The target is an HTH crp-type domain-containing protein from an unclassified member of the Candidatus Saccharibacteria, and the sequence shown may be only one domain of it. Domains of this family typically bind DNA through a helix-turn-helix motif.

Target sequence: MEALQKFLNKYTYHSFKKGETILLKGERPDAVHVIESGLVKTYGITVDRCERLVSIDCKHEDFPIGFTLGLTQKAQYFHEAFTSCMVRMVPRADYADYLNQNAESMYARQVRVTSLLLSTLSRVEALEQPTAGGKIAHTLLYMASRVGVVLRPYNTQLKIAITQQEIANALGISRETTNTELKKLERMNLVSHSRKSYILQLDELRAYVNSWS

The binder is a minibinder, a small helical protein of 92 residues.

Starting binder sequence: STAVLEVFLDLIFLLLGVDNQEKVEKKAKKEYKKNGFDFTLKTLRDEKNNEEFFEFLKFLVNKFFPDKPEEKREIVFQVVSMLLEEIMKRKR

Backbone model:
């Protein structure tokens, strides 16, 4: 989106390292945060002290969305750098003016609403899986949609740079359970492990998660 | 199970905000159980169940966010409605 990037270039940015907190739950943002590069994890903490993933946000998406929309004054979840990232700091009034003044900005609004709906739907589908293996498979497909790299020449496989611990955190389950279930998926030839990455057999993995309805 | 409710509550909290999510979630779960609800992705594909869940979510928003202007609450209702329509469209 050339128009959005030109607009964003007028504003200061902050860089964050992987794992660094960008906004705390309950914090009043100084500005709308718009991702210029990298990925941002939005998550909550359960009473059991486990993370519960809400979304993975990517380039040109903004947070906190309720603040951007003028519906709330505080971040409702934690926002953390999932990779090294750069975030533009745009005053809410300026961002609202941009979104209202330009036909090309309608694209950014529609993309954001669509990704919110898709992330919420994916979470419902994952939580309804009867087994931990099914939950992990759904979560991998969601993350693949946000961060995956399709492997050539056949485009049947997708690589995700993600660790077992990051998968565990996204679902609020133990690393031991995650390891056990990932090994089961590997034995079924649905995923394979490569260094700090997983390679997904896309159509087979989708078929597996769809068999649970 | 309250899993589906919890996901929709997170969406509501993300959009409208609340000082104490845990307190509101606990009260919302109490209302949910009082009504004998047990909505799942599968049951929400049925039009009657889908509409009943939507009306319940609107009830919760109006009950726990009365200070939010009606216009702001309506934005949330529109987003929730779009998601529920998408659930009915998807087949498994």
């Amino acid at each position: 989106m050339e128009a959005l990037q030109k607009f964003l270039n007028k504003y200061t940015y902050h860089s964050f390292k992987k794992g660094e907190t960008i906004l705390l739950k309950g914090e009043r943002p100084d500005a709308v945060h718009v991702i210029e590069s990298g990925l941002v994890k939005t998550y909550g903490i359960t009473v059991d002290r486990c993370e519960r993933l809400v979304s993975i946000d990517c380039k040109h998406e903004d947070f906190p969305i309720g603040f951007t929309l003028g519906l709330t004054q505080k971040a409702q979840y934690f926002h953390e750098a999932f990779t090294s990232c750069m975030v533009r700091m745009v005053p809410r009034a300026d961002y609202a003016d941009y979104l209202n003044q330009n036909a090309e900005s309608m694209y950014a609004r529609q993309v954001r609403v669509t990704s919110l709906l898709l992330s919420t739907l994916s979470r419902v589908e994952a939580l309804e899986q009867p087994t931990a293996g099914g939950k992990i498979a759904h979560t991998l497909l969601y993350m693949a949609s946000r961060v995956g790299v399709v492997l050539r020449p056949y485009n049947t496989q997708l690589k995700i740079a993600i660790t077992q611990q990051e998968i565990a955190n996204a679902l609020g389950i133990s690393r031991e359970t995650t390891n056990t279930e990932l090994k089961k998926l590997e034995r079924m030839n649905l995923v394979s492990h490569s260094r700090k990455s997983y390679i997904l057999q896309l159509d087979e993995l989708r078929a597996y998660v769809n068999s649970w309805s | 199970s309250t899993a589906v409710l919890e996901v929709f509550l997170d969406l509501i909290f993300l959009l409208l905000g609340v000082d104490n999510q845990e307190k509101v979630e606990k009260k919302a779960k109490k209302e949910y159980k009082k009504n004998g609800f047990d909505f799942t992705l599968k049951t929400l594909r049925d039009e009657k169940n889908n509409e009943e869940f939507f009306e319940f979510l609107k009830f919760l928003v109006n009950k726990f966010f009365p200070d939010k202007p009606e216009e702001k609450r309506e934005i949330v209702f529109q987003v929730v409605s779009m998601l529920l329509e998408e659930i009915m469209k998807r087949k498994r």

The site on the target combines two surfaces. One is greasy: Ile65, Leu69 and Leu71 lie in one part of it, and Leu117 and Leu121 lie on a long helix. The other is polar and charged, with Arg52, Arg123, Glu125 and Glu128, and with Gln76 and Tyr77 in a loop. In the starting model, the binder's helix 1 lies across both. Its Asp10 forms salt bridges with target Arg52 and Arg123, while its Leu14 packs against target Ile65 and Tyr77. Helix 5 of the binder adds Leu83 and Ile87 against the long target helix.

Every structure and every outcome here is computed, and none has been tested in the laboratory. Each variant carries one substitution and is compared with the best design so far.

## Leu14Gln, helix 1

Position 14 of the binder faces target Ile65 and Tyr77, and this substitution replaces a greasy side chain with a polar one. Predicted annotation for Leu14Gln: affinity-enhancing. The variant becomes the best design so far. Leu14 packs against Ile65 and Tyr77, and Gln14 packs against the same two residues, so the contacts do not explain the gain. They do show that a polar side chain of similar length can keep this packing.

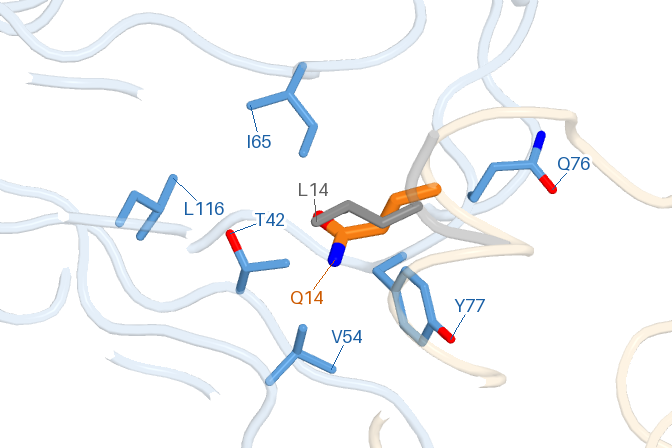
Close-up of Leu14Gln, with the old side chain in gray, the new one in orange, and target residues including Ile65 and Tyr77 in blue. Each close-up shows one of several predicted models, with close polar atoms joined by dashes; the text goes by what most predictions agree on, which may be fewer bonds.

## Leu15Glu, helix 1

The next position along helix 1 points toward the target's greasy patch, and here it receives a negative charge. Scoring Leu15Glu suggests much poorer binding to the target, and the substitution is dropped. Leu15 packs against target Leu71. Glu15 makes only loose contact with Ile65, Leu71 and Thr72. Elsewhere, the binder's Glu6 loses its salt bridge with target Arg52, and Gln14 no longer packs against Ile65. A likely reason is that a charged group is poorly suited to such a hydrophobic surface.

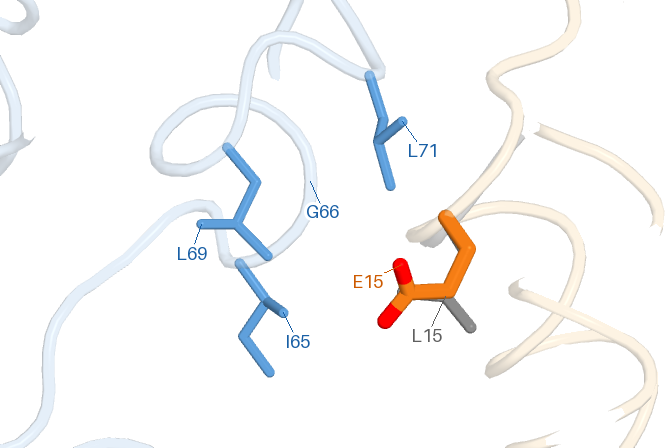
Close-up of Leu15Glu, showing target Ile65, Gly66, Leu69 and Leu71.

## Val18Pro, loop after helix 1

Val18 sits in a binder loop, where its backbone, not its side chain, hydrogen-bonds to target Gln76. Following Val18Pro, this binder is predicted to bind the target much less tightly, so Val18 stays. Pro18 only grazes Gln76, and the hydrogen bond is gone. Binder Thr40 also loses its packing on target Glu128. Some contacts appear elsewhere: Leu83 packs on target Thr120 and Leu121, and Arg90 pairs with Glu125. They do not rescue the prediction. Proline's ring constrains the backbone, which probably makes it a poor fit where the backbone itself does the work.

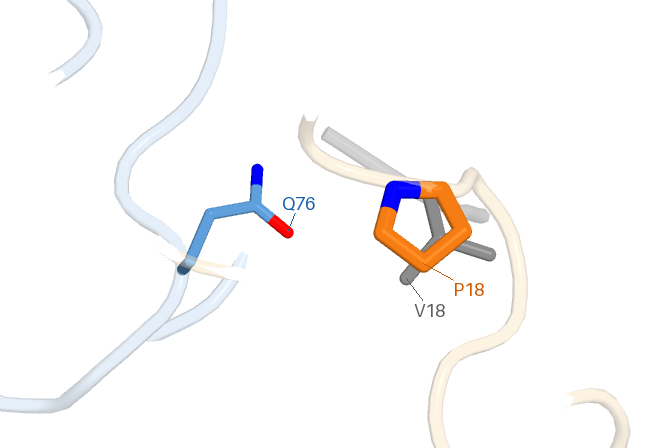
Close-up of Val18Pro, showing target Gln76.

## Gln21Phe, helix 2

Gln21 opens the binder's second helix. Its side chain hydrogen-bonds to the backbone of target Gln76 and packs against Lys25 and Tyr77. The Gln21Phe variant's predicted affinity for the target decreases sharply, and the best design so far is unchanged. Phe21 loses the hydrogen bond and lies only loosely near target Arg52 and Tyr77, while the binder's Phe13 stops packing on Tyr77. The likely problem is that phenylalanine's side chain cannot hydrogen-bond as the glutamine amide does.

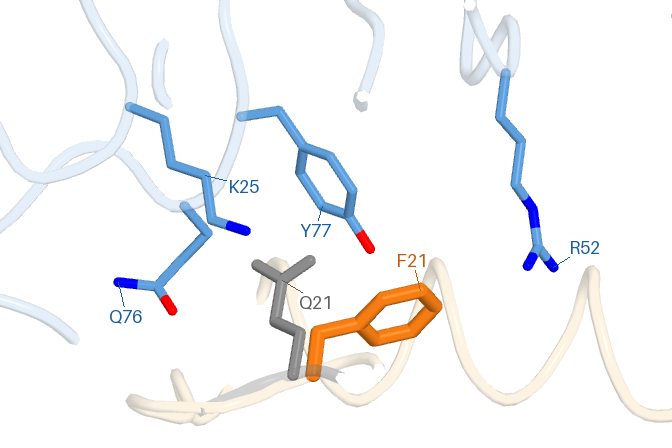
Close-up of Gln21Phe, showing target Lys25, Arg52, Gln76 and Tyr77.

## Lys72Asn, helix 5

Position 72, on the binder's helix 5, lies against target Leu71. The substitution swaps a long, positively charged side chain for a short, neutral one. Predicted annotation for Lys72Asn: affinity-enhancing. It is carried forward and joins Gln14 in the best design so far. Lys72 packs against Leu71, and so does Asn72. With the listed contact unchanged, the improvement has no clear structural explanation here.

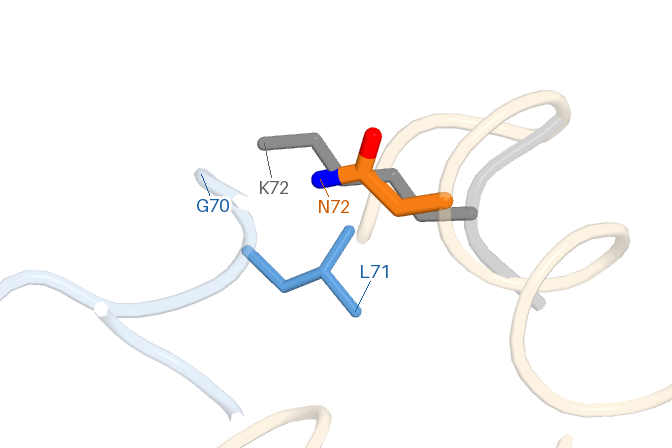
Close-up of Lys72Asn, showing target Gly70 and Leu71.

## Gln21Arg, helix 2

Position 21 is tried again, this time with a side chain that is polar but also positively charged. Scoring Gln21Arg suggests poorer binding to the target, and Gln21 is retained. The original side chain hydrogen-bonds to the backbone of target Gln76 and packs on Tyr77. Arg21 keeps the packing but hydrogen-bonds to the backbone of target Ile45 instead. It also comes close to Lys25 and Arg52, both positively charged. Repulsion between like charges is a reasonable explanation for the loss.

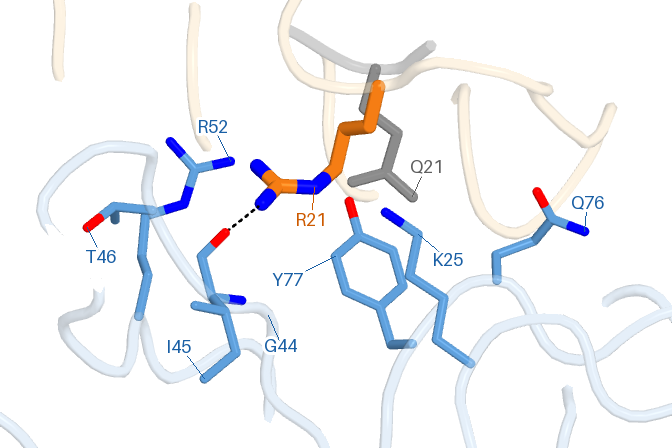
Close-up of Gln21Arg, showing target residues including Lys25, Ile45, Arg52, Gln76 and Tyr77.

## Leu11Arg, helix 1

In the best design so far, Leu11 makes only slight contact with target Ile65. Following Leu11Arg, this binder is predicted to bind the target about as tightly as the best design so far, and the substitution is not adopted. Arg11 is the busier residue: its side chain hydrogen-bonds to the backbone of target Leu116 and to Thr120, and it packs on Leu117. Meanwhile, the binder's Gln21 exchanges its hydrogen bond to the Gln76 backbone for one to Tyr77, and the binder's Lys29 moves close to like-charged Arg52. The local gains may be offset by these changes elsewhere.

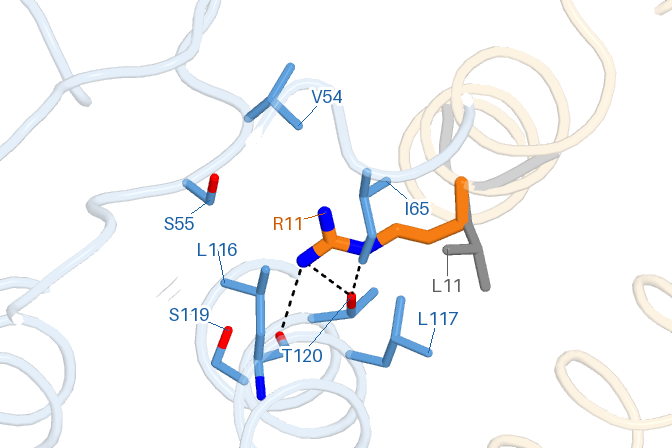
Close-up of Leu11Arg, showing target residues including Ile65, Leu116, Leu117 and Thr120.

## Gln14Thr, helix 1

Position 14 now goes from glutamine to threonine, which is still polar but shorter. The Gln14Thr variant's predicted affinity for the target falls sharply, and Gln14 remains. Both residues keep a backbone-to-backbone hydrogen bond with target Gly66, but Thr14 loses the packing on Ile65 and Tyr77. The binder's Leu15 also comes away from target Leu71. New contacts by Asp10 and Leu83 do not compensate. Threonine is probably too short to cover the surface that glutamine reaches.

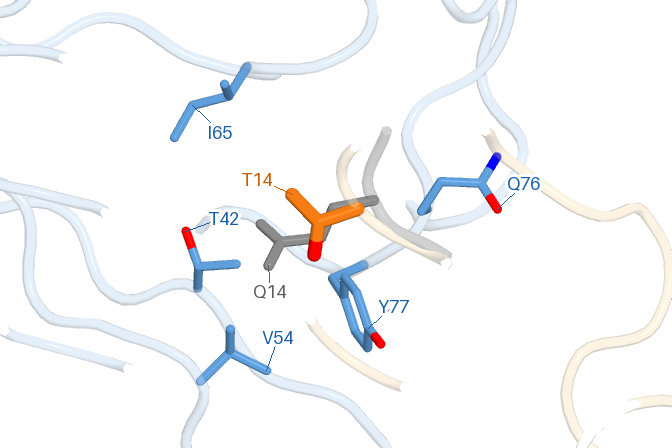
Close-up of Gln14Thr, showing target residues including Ile65, Gln76 and Tyr77.

## Glu25Asp, helix 2

Glu25 forms a salt bridge with target Arg52. The substitution keeps the negative charge but shortens the side chain. Predicted annotation for Glu25Asp: strongly affinity-reducing. The variant is set aside. Asp25 makes no steady contact with the target, so the salt bridge is lost. The binder's Phe13 also loses its packing on Tyr77, and Gln14 its packing on Ile65, while Leu83 gains contact with Thr120. The simplest inference is that the right charge is not enough if the side chain cannot reach its partner.

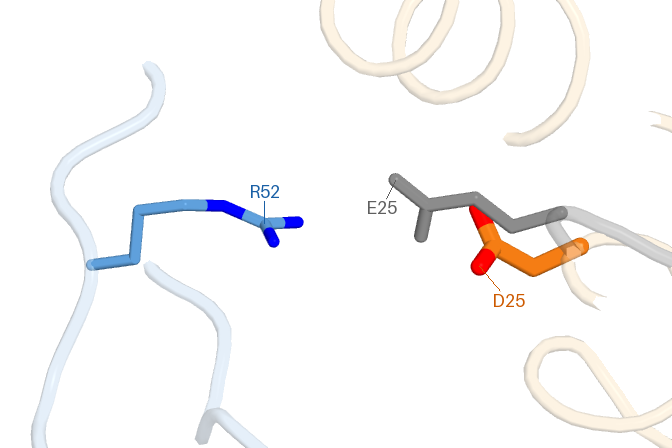
Close-up of Glu25Asp, showing target Arg52.

## Leu41Ile, helix 3

Leu41 packs against target Val124, Glu125 and Glu128, and its backbone hydrogen-bonds to Glu128. Scoring Leu41Ile suggests essentially unchanged binding to the target, and Leu41 is kept. Ile41 retains the backbone hydrogen bond and the packing on Val124, but not the packing on the two glutamates. Because the two side chains are equally greasy and similar in size, the part that matters most may be preserved.

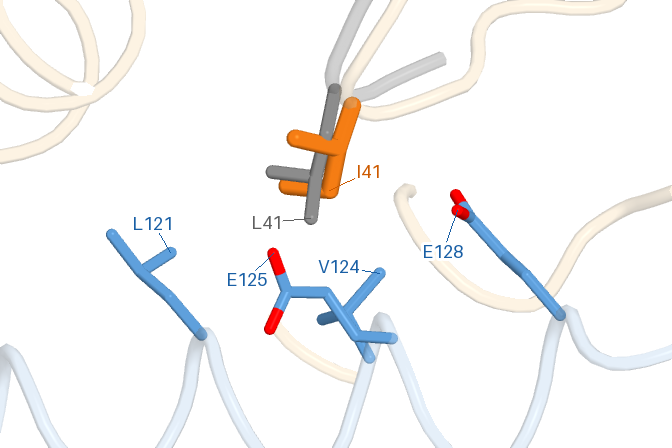
Close-up of Leu41Ile, showing target Leu121, Val124, Glu125 and Glu128.

## Arg92Ser, C-terminal loop

Arg92 is the binder's last residue, and it makes only passing contact with target Glu125. Following Arg92Ser, this binder is predicted to bind the target about as tightly as the best design so far, which still stands. Ser92 makes no steady contact at all. Opposite charges might suggest a useful pairing here, but the contact is so slight that little seems to be lost with it.

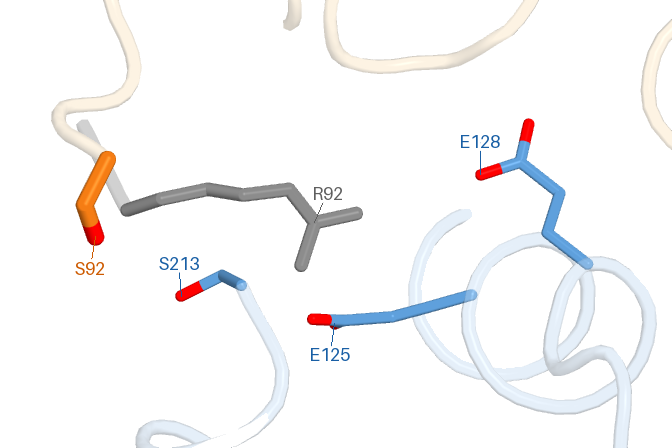
Close-up of Arg92Ser, showing target Glu125, Glu128 and Ser213.

## Leu15Tyr, helix 1

Position 15 returns, now with a large aromatic side chain in place of leucine. The Leu15Tyr variant's predicted affinity for the target increases, and the substitution is carried forward alongside Gln14 and Asn72. Leu15 packs on target Ile65 and Leu71. Tyr15 keeps both contacts and adds Leu69, while the binder's Leu41 gains packing on target Leu121. The broader aromatic side chain probably covers more of the greasy patch.

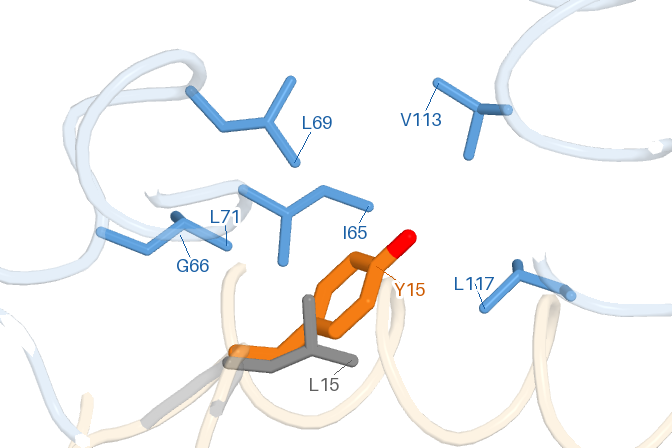
Close-up of Leu15Tyr, showing target residues including Ile65, Leu69 and Leu71.

## Glu71Lys, helix 5

Glu71 of the binder has no steady contact with the target, and this substitution reverses its charge. Predicted annotation for Glu71Lys: affinity-neutral. The best design so far does not change. Lys71 also makes no steady contact, which fits a position that lies away from the interface.

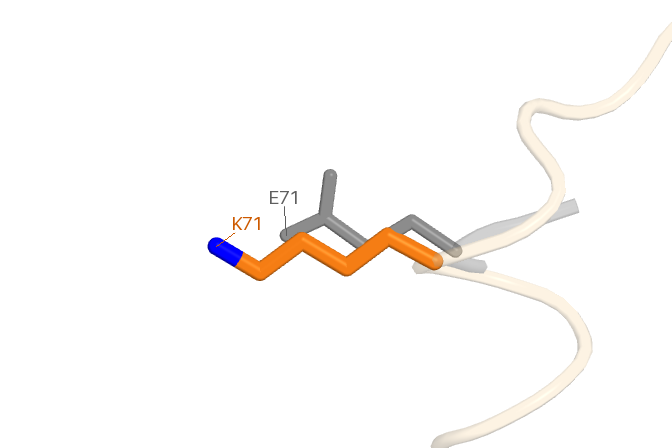
Close-up of Glu71Lys, with no target residue close enough to be drawn.

## Gln78Asn, helix 5

Gln78 is another helix 5 residue without steady target contact, and asparagine is its shorter relative. Scoring Gln78Asn suggests essentially unchanged binding to the target, and Gln78 stays. Asn78 makes no contact either, so the interface offers no reason to expect a difference.

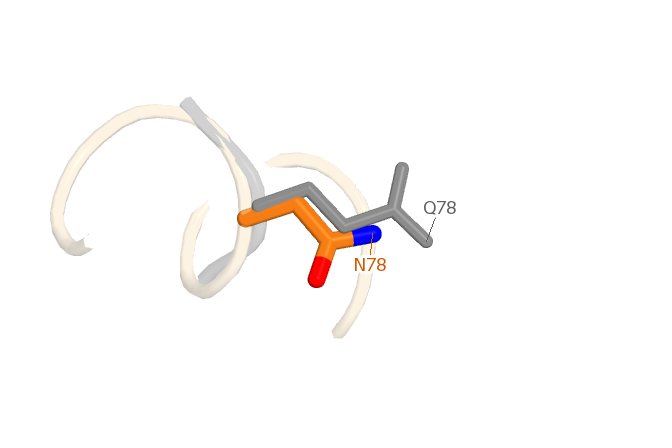
Close-up of Gln78Asn, with no target residue close enough to be drawn.

## Lys33Asp, helix 2

Lys33 also lies away from the target, and here its positive charge becomes negative. Following Lys33Asp, this binder is predicted to bind the target less tightly, so the substitution is rejected. Neither side chain makes steady contact. The differences appear elsewhere: binder Thr40 no longer packs on target Glu128, nor Leu41 on Leu121. The contacts do not show how the change at position 33 leads to these losses.

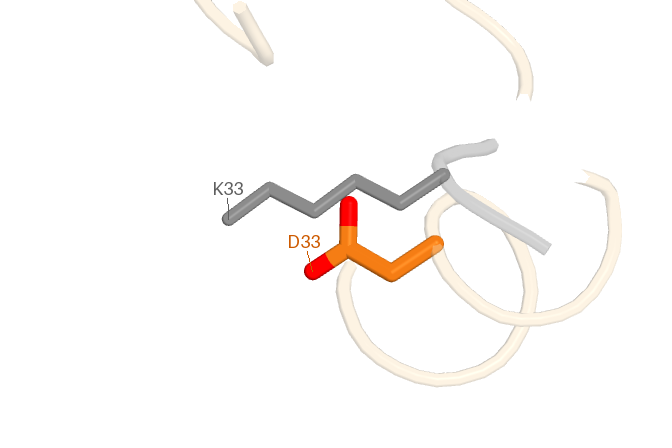
Close-up of Lys33Asp, with no target residue close enough to be drawn.

## Val79Leu, helix 5

Val79 only brushes target Leu117, and leucine offers a slightly larger greasy side chain. The Val79Leu variant's predicted affinity for the target decreases, and Val79 is kept. Leu79 touches Val113 and Leu117, but still only loosely. The binder's Val7 and Leu11 gain packing, whereas Asp10 loses contact with target Val54, Leu41 with Leu121, and Met82 with Thr114. The added bulk may disturb a fit that is already settled, though the mixed contacts leave this uncertain.

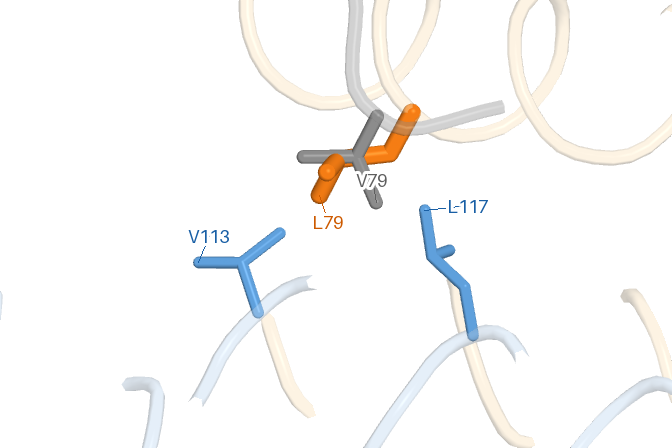
Close-up of Val79Leu, showing target Val113 and Leu117.

## The overall best design

The overall best is the design reached with Leu15Tyr, which carries Leu14Gln + Leu15Tyr + Lys72Asn relative to the start. It is predicted to be far better than the starting design, and its modelled interface is confident.

Final binder sequence: STAVLEVFLDLIFQYLGVDNQEKVEKKAKKEYKKNGFDFTLKTLRDEKNNEEFFEFLKFLVNKFFPDKPEENREIVFQVVSMLLEEIMKRKR

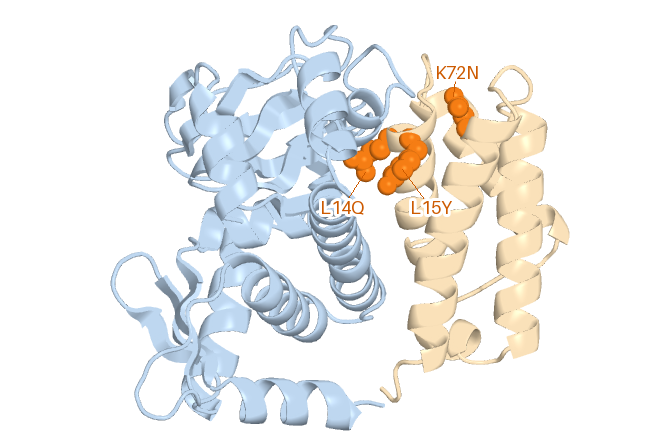
The whole final complex, with the target in pale blue, the binder in pale orange, and the side chains that differ from the start as orange spheres.

## What this target wants from a binder

The predictions favor a helix 1 that matches each part of the surface in turn. Position 15 should be large and hydrophobic to cover target Ile65, Leu69 and Leu71: tyrosine is preferred to leucine, and glutamate is strongly disfavored. Position 14 needs enough length to pack on Tyr77 and its surroundings. Glutamine is preferred to leucine for reasons the contacts leave open, while threonine appears too short.

Around the target's Arg52 and Gln76, the predictions favor precise polar contacts. Glutamine is the best residue tried at position 21, where phenylalanine loses the hydrogen bond and arginine brings an unwelcome positive charge. Position 25 favors glutamate, since aspartate loses the salt bridge with Arg52. Position 18 should leave its backbone free to contact Gln76, which argues against proline. Asp10, with salt bridges to Arg52 and Arg123 in the final model, looks worth keeping, although it is never varied.

Against the long target helix, greasy residues such as Met82, Leu83 and Ile87 line the final interface, but they too are untested. Position 41 accepts leucine or isoleucine, and position 11 accepts leucine or arginine. At position 72, asparagine is favored over lysine without a clear cause.

Positions 71, 78 and 92 tolerate the changes tried. Distance from the target is no guarantee of freedom, however: Lys33Asp is predicted to weaken binding without touching the target, and even the modest Val79Leu is unfavorable. The predictions therefore favor matching charge, reach and greasiness to each target residue, and avoiding charge on the greasy patch, extra positive charge near Arg52, and side chains too short to reach their partners.